Changing a minibinder against 1,4-dihydroxy-6-naphthoate synthase

The binder covered a mixed surface of strands, helices and loops on 1,4-dihydroxy-6-naphthoate synthase from Eubacteriales, where aromatic and aliphatic side chains lay alongside many aspartates and glutamates. All structures and binding outcomes here were predicted by computer, and none was measured.

Target sequence: MYDDLYCKVFVDTDMDYEKLFALLINCIDGKKEAVNYIITEWCDISVQKNKEYNVEQYLLDSTDFLYWKYYLDIEPHNIEESQYIKNIANLLSCLKGCCKGVIIACDFEDEVNGMM

Starting minibinder, 93 residues: MIRFRRGDVEVRILPLGRRVFIVVDVPSEFGVRLSITDDGSRIIVTVEPDPDPDVEPPEGVRVRVSTSGNRTRYFFTVPRRLIDIDRLEVEIR

Backbone model:
């Protein structure tokens, strides 16, 4: 039982923003709600360009995920906690299939990583 | 992003929404002891290299560790409610 189910997901990919947005909609069966916002029956996703992204820093160490191009902010709604965590793990698996790297930052990281 | 350096220790702080990321780079022989203290007027983040690698983060803080060459990088994820950036001070010991 976690007090906060908010999660941030960093994404390393060569895709431009529009392609990443389309991939996410496909991975989660979602609907565009606004320019940078996707909604499903069980979560909201905000898709952000990372202002800290810097090509030189990325080239120096591509594992430093705070310099990756994009991140997502995800909030649940209308879903039970254990099912939400499973759905997040499924989303990350889908993203990892198409992206160079995916890192989740949330209170339930160990459960998600264990399902992948 | 806010940067601090003392000797061989580098600290970066990046607030992103409801999380504050504190990244500590140290020589690989060290662990990192992180503590967060609120004295009413300031939030003091203390970073201490520790020769004992079995150092646990503060309650509510998660850590991810990455080693490359002779440097180890500790990524601490801190709930935003624990750190008021406007009152933040960093101490490297």
């Amino acid at each position: 039982m976690y007090d906060d189910l908010y999660c941030k997901v960093f994404v390393d990919t060569d895709m431009d923003y529009e392609k990443l947005f389309a991939l996410l909609i496909n991975c989660i069966d979602g609907k565009k709600e606004a320019v940078n916002y996707i909604i499903t029956e069980w979560c909201d996703i905000s898709v952000q360009k990372n202002k800290e992204y810097n090509v030189e820093q990325y080239l120096l160490d591509s594992t430093d995920f705070l310099y990756w191009k994009y991140y997502l902010d995800i909030e649940p709604h209308n879903i039970e906690e254990s099912q939400y965590i499973k759905n997040i793990a499924n989303l990350l698996s889908c993203l990892k299939g198409c992206c160079k790297g995916v890192i989740i930052a949330c209170d339930f990281e160990d459960e998600v990583n264990g399902m992948m | 992003m806010i940067r601090f350096r003392r000797g061989d220790v580098e600290v970066r702080i990046l607030p992103l929404g409801r999380r504050v990321f504190i990244v500590v780079d140290v020589p690989s022989e060290f662990g990192v002891r992180l503590s967060i203290t609120d004295d009413g007027s300031r939030i003091i983040v203390t970073v201490e290299p520790d020769p004992d690698p079995d150092v646990e983060p503060p309650e509510g803080v998660r850590v991810r560790v990455s080693t490359s060459g002779n440097r180890t990088r500790y990524f601490f994820t801190v709930p935003r409610r624990l750190i008021d950036i406007d009152r933040l001070e960093v101490e490297i010991r």

The binder made contact mostly through its strands. Its L14, L16 and F21 together covered nonpolar target residues including F10, L66 and A105, while its R12, R18, R19, R62 and R73 formed salt bridges with target acids. Each candidate was built on and compared with the template, meaning the best design so far. All changes were to the binder.

1. F75->Y was expected to give a stronger binder. On strand 7, the phenylalanine had rested against target D64 and F65. Tyrosine kept a ring against F65, reached target L66 and hydrogen-bonded to D64, although binder R19 lost a hydrogen bond to the backbone of target Y6. A ring bearing a hydroxyl probably suited this spot, where an acid adjoined nonpolar side chains. This candidate became the template.

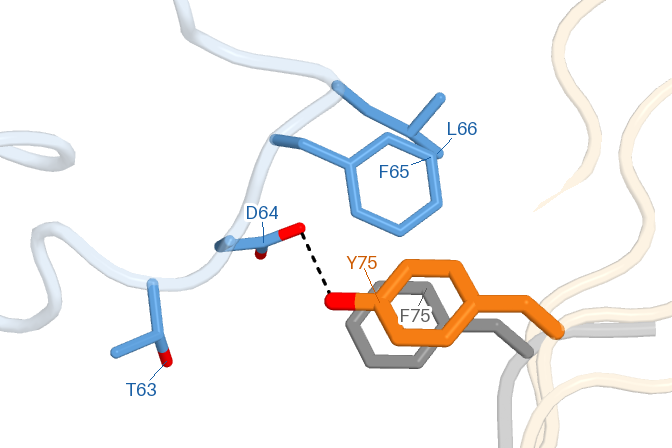
F75->Y beside target T63, D64, F65 and L66, with the old side chain in gray, the new one in orange and target residues in blue. In every panel, a dashed line is a polar contact in that particular model; the text follows the consensus of the predictions, so the two can differ.

2. With N70->D + T77->H, the prediction was a stronger binder. Loop position 70 had no lasting contact with the target in either form. On strand 7, T77 had only grazed target A105, whereas histidine lay against A105 and C106 and hydrogen-bonded to target E109. Binder R19 also met C106, while binder M1 and R3 let go of target Y67. The contacts pointed toward the histidine, but this candidate could not separate the two changes. Both were carried forward.

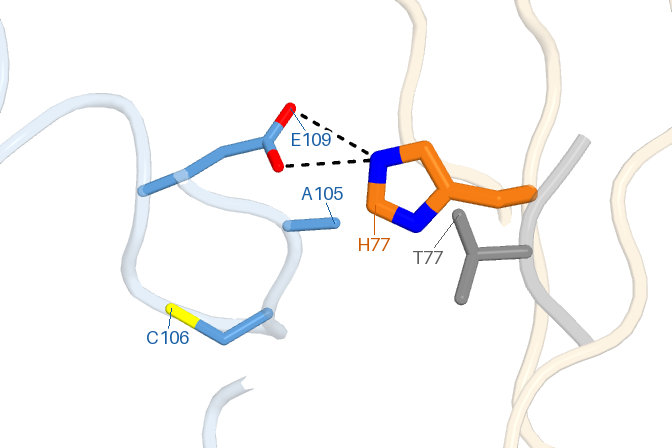
T77->H with target A105, C106 and E109.

3. The S68->V candidate was expected to be a weaker binder. The serine on strand 6 had made no persistent target contact, and valine merely brushed target D61. A nonpolar group may have been a poor neighbor for that carboxylate, but so faint a contact explained little. The template kept S68.

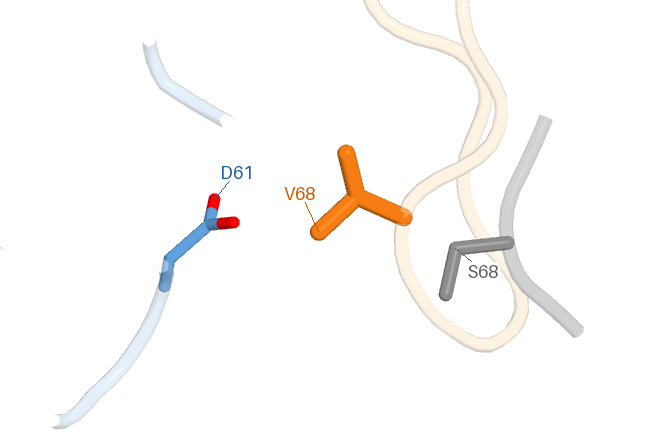
S68->V near target D61.

4. R12->K yielded a predicted weaker binder. From strand 2, arginine had formed a salt bridge with target D64 and a hydrogen bond with target Y67. Lysine held on to Y67 alone. The charge was unchanged, so the longer, forked arginine side chain was probably better at serving both partners at once. R12 stayed.

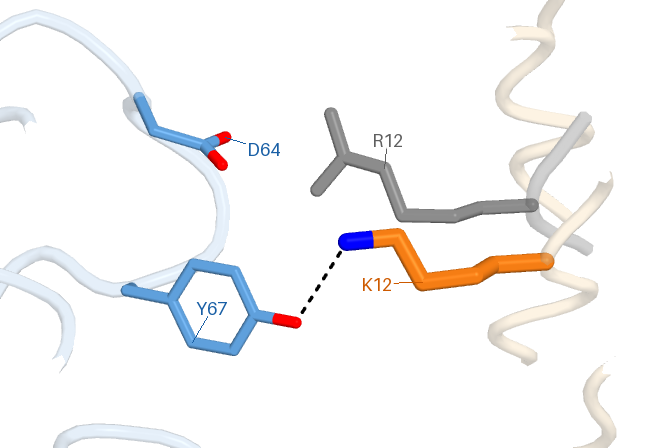
R12->K with target D64 and Y67.

5. R33->D left the expected binding about the same. Neither side chain at this strand 4 position engaged the target steadily, which may be why a charge reversal was tolerated. Binder R62 picked up a hydrogen bond to the backbone of target D107, to no evident benefit. The change was not kept.

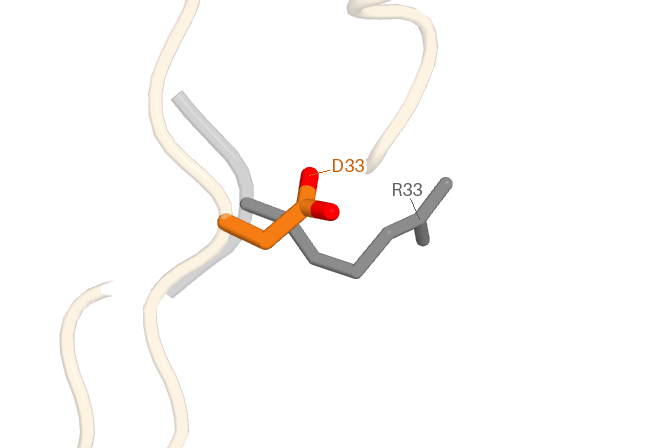
R33->D, with no target residue close enough to draw.

6. A weaker binder was expected from H77->N. Asparagine only skimmed target A105 and C106, where the histidine ring had sat, and the hydrogen bond to target E109 disappeared. Binder R19 also came away from C106. This single change supported a role for H77, which remained in the template: polarity without the ring's reach and surface seemed insufficient.

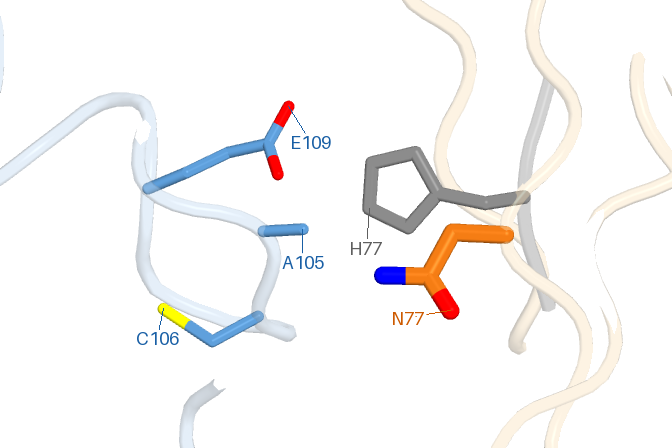
H77->N beside target A105, C106 and E109.

7. R3->K + R18->E was expected to make a far weaker binder. On strand 1, R3 had been in marginal contact with target Y67, and lysine found no steady partner. At loop position 18, glutamate still leaned on target Y6, but the arginine's salt bridge to target E75 was gone. Placing a negative charge near target D4 and E75 was a plausible cause, though neither change was tried alone. Both were dropped.

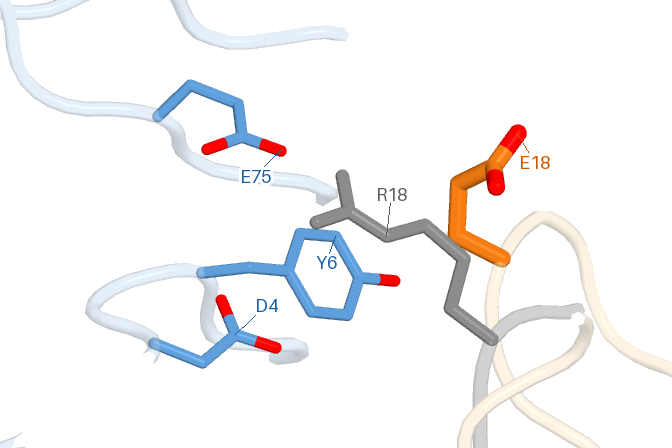
R18->E with target D4, Y6 and E75.

8. For R12->K + Y75->K, the expectation was a much weaker binder. The binder shifted on the target. Its K12 paired with target D64 and touched L66, but lacked the hydrogen bond to target Y67. Its K75 stayed against target F65 and formed a salt bridge with E109, giving up the tyrosine's contacts with D64 and L66. Farther off, binder L16 left target F10, and binder R18 left target Y6 and E75. Neither the new salt bridge nor fresh contacts from binder M1 appeared to offset these losses, and the template stood.

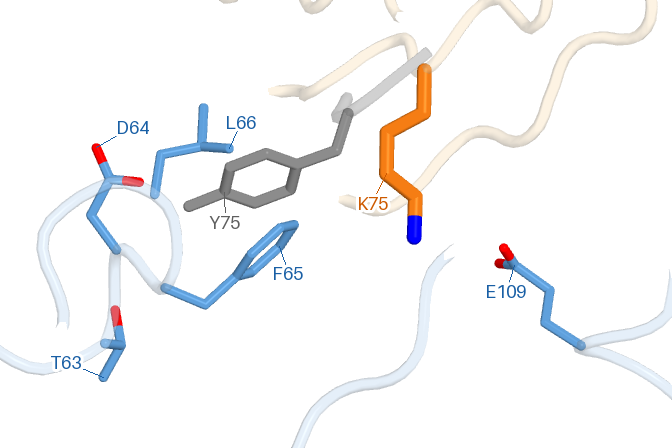
Y75->K among target T63, D64, F65, L66 and E109.

9. L14->N produced a far weaker binder in the prediction. Both side chains on strand 2 lay against target L66, so the drop was not explained by a lost partner there. More likely the nature of the contact mattered: leucine against leucine buries nonpolar surface, whereas a buried amide gives up water and needs hydrogen bonds in return. L14 was retained.

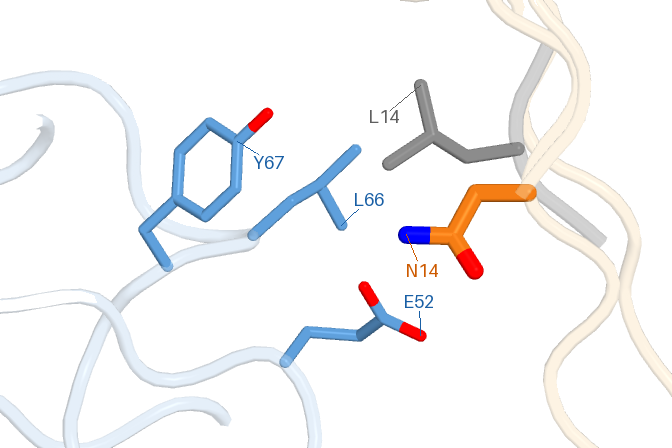
L14->N with target E52, L66 and Y67.

10. The R3->L candidate was expected to bind about as well as the template. The arginine's glancing contact with target Y67 vanished, and leucine made no stable replacement. Elsewhere, binder R81 paired with target D4 and binder R62 bonded to the backbone of target D107. R3 seemed to contribute little in this template, but it was left in place.

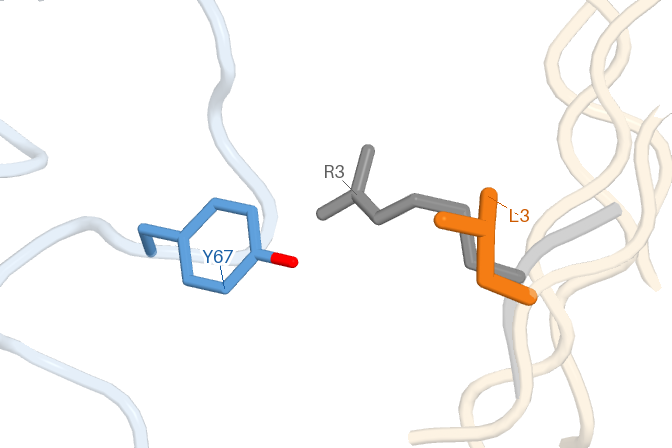
R3->L near target Y67.

11. R18->D + Y75->F was predicted to be a far weaker binder. The candidate could not be placed reliably on the target, so its contacts were unknown. It put an acid where R18 had paired with target E75 and removed the hydroxyl that had bonded to target D64. Phenylalanine had been compatible with the starting interface, which cast suspicion on the charge reversal without isolating it. Neither change was adopted.

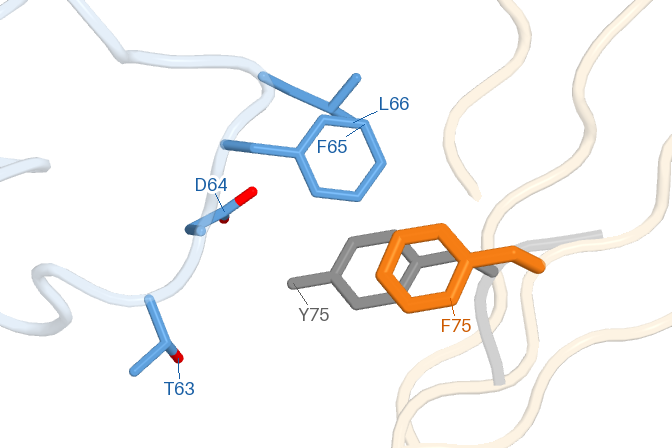
Y75->F with target T63, D64, F65 and L66.

12. With Y75->Q, a much weaker binder was expected. No trustworthy arrangement of the complex emerged. Tyrosine had combined a hydrogen bond to target D64 with packing against D64, F65 and L66. Glutamine can also donate hydrogen bonds, so the missing aromatic ring was the likelier problem. The template kept Y75.

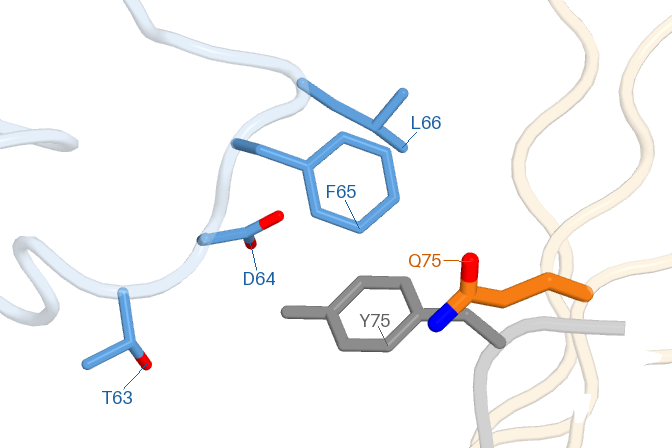
Y75->Q beside target T63, D64, F65 and L66.

13. V23->A gave a candidate expected to be a stronger binder. On strand 3, valine and alanine alike only grazed target L66, and the differences appeared elsewhere. Binder M1 settled against target E52 and Y67, and binder R3 regained its hydrogen bond to Y67. Meanwhile, binder R62 lost a salt bridge to target D110, and binder R64 left target F65. The smaller side chain may have let the sheet seat differently, though its own contacts did not show how. This became the template.

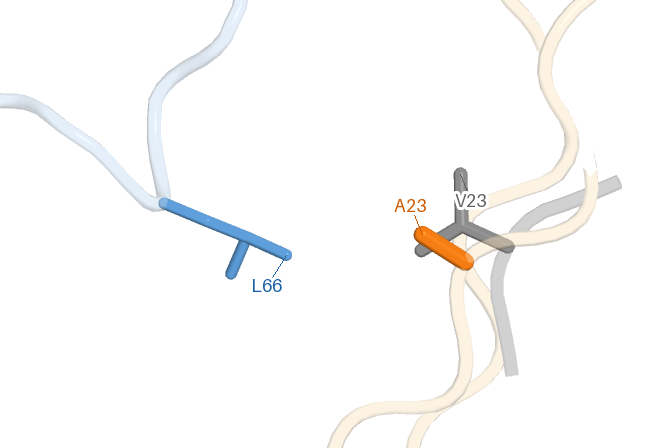
V23->A near target L66.

14. The prediction for R73->E + Y75->N was a far weaker binder. Its position on the target was too uncertain for contacts to be read. On strand 7, R73 had formed salt bridges with target D61 and D64, both of which a glutamate would tend to repel. Asparagine at 75 removed the ring that had covered target F65 and L66. Either change could have been responsible, and both were discarded.

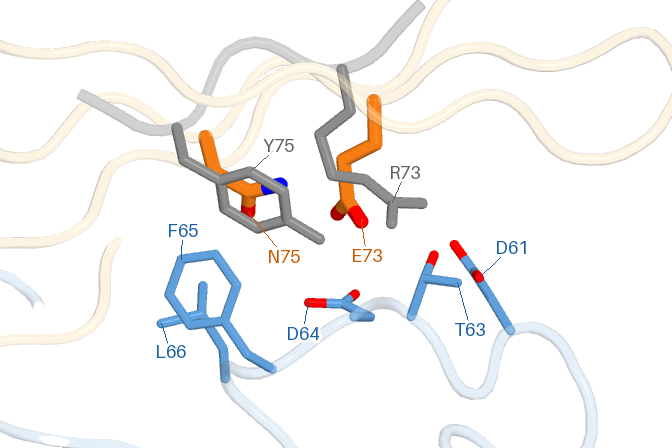
R73->E + Y75->N with target D61, T63, D64, F65 and L66.

15. I2->E + F76->L made no clear difference to expected binding. These positions, on strands 1 and 7, had no sustained target contact before or after. Side chains alternate sides along a strand, so both probably faced away from the interface. Binder M1 gained a backbone hydrogen bond to target E52, while binder R12 lost its bond to target Y67 and binder Y75 its packing against target D64. The template was unchanged.

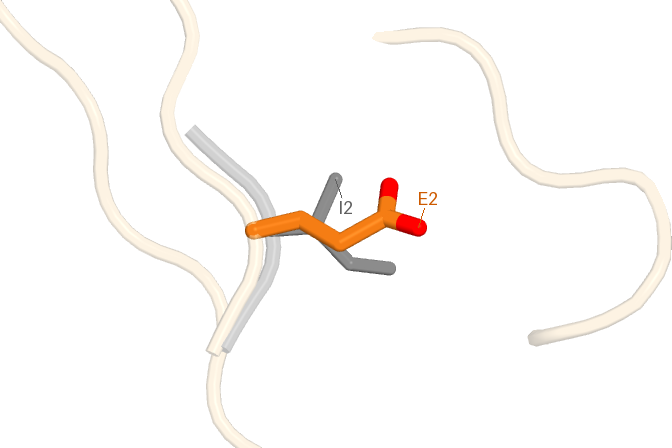
I2->E, with no target residue near enough to be shown.

16. After R73->K, the binder was expected to be about equally strong. Lysine preserved the salt bridges to target D61 and D64, suggesting that positive charge was the main requirement here, whereas the same substitution at position 12 had cost a salt bridge. R73 stayed in the template.

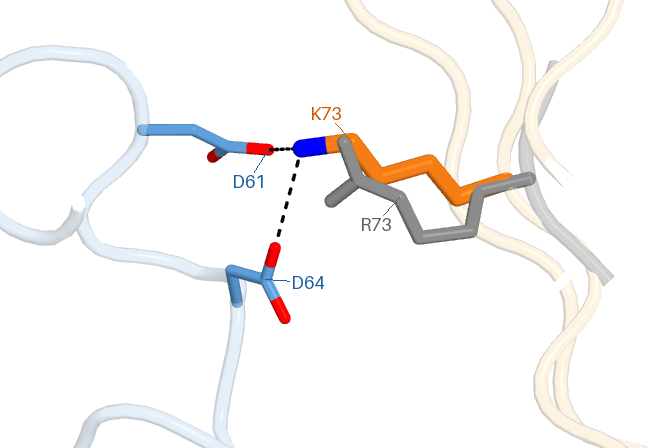
R73->K with target D61 and D64.

17. V61->P was expected to result in a weaker binder. Neither residue at this loop position made lasting contact with the target, so the contacts offered no explanation. Proline restricts the backbone and might have strained the loop next to binder R62. The change was set aside.

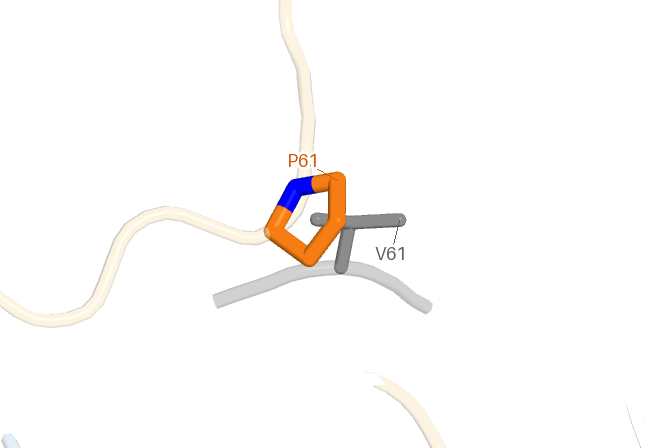
V61->P, with no target residue within drawing range.

18. Y74->V came out as a predicted weaker binder. This strand 7 position had no steady target partner in either form, and the only new contact, binder R73 resting against target D64, did not account for the result. The tyrosine may have supported the binder's own fold between R73 and Y75. It was retained.

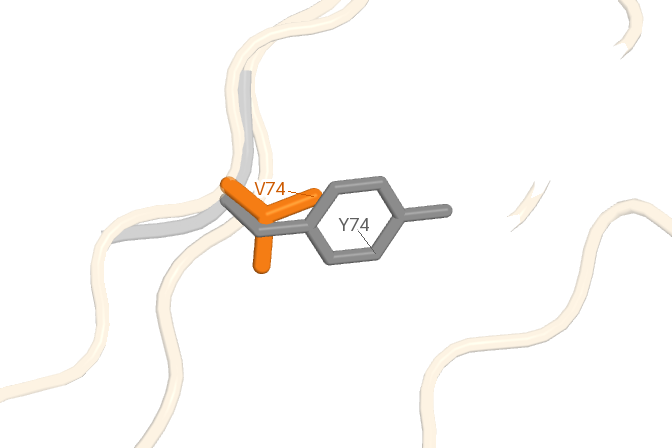
Y74->V, with no target residue close enough to appear.

The best design was candidate 13, carrying V23->A + N70->D + F75->Y + T77->H. It was expected to be a far stronger binder than the start, and its interface was predicted with confidence.

Final sequence: MIRFRRGDVEVRILPLGRRVFIAVDVPSEFGVRLSITDDGSRIIVTVEPDPDPDVEPPEGVRVRVSTSGDRTRYYFHVPRRLIDIDRLEVEIR

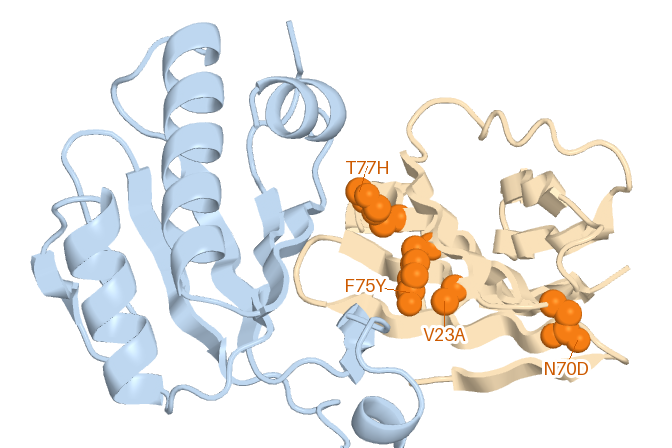
The final complex, with the target in pale blue, the binder in pale orange and the side chains that differ from the start as orange spheres.

Against this target, the predictions favored nonpolar and aromatic contacts supported by positive charge. Binder position 75 did best with tyrosine, which offered a ring to target F65 and L66 and a hydroxyl to target D64. Position 77 favored histidine, reaching target A105, C106 and E109. Leucine was much preferred to asparagine at 14, and alanine to valine at 23, both near target L66. Binder L16 and F21 covered the area around target K8 and F10, but were never varied.

For the target's acids, the predictions favored arginine at binder position 12, spanning target D64 and Y67, and either arginine or lysine at 73, facing target D61 and D64. Binder R18 opposite target E75 also looked worth keeping, although acids at 18 and 73 fared badly only in candidates that carried a second change. The modelled results argued against those charge reversals, against losing the ring at 75 or 77, and against a polar residue at 14. Positions with little or no target contact were not always free to vary: changes at 2, 33 and 76 were tolerated, but proline at 61 and valine at 68 or 74 were each expected to make a weaker binder.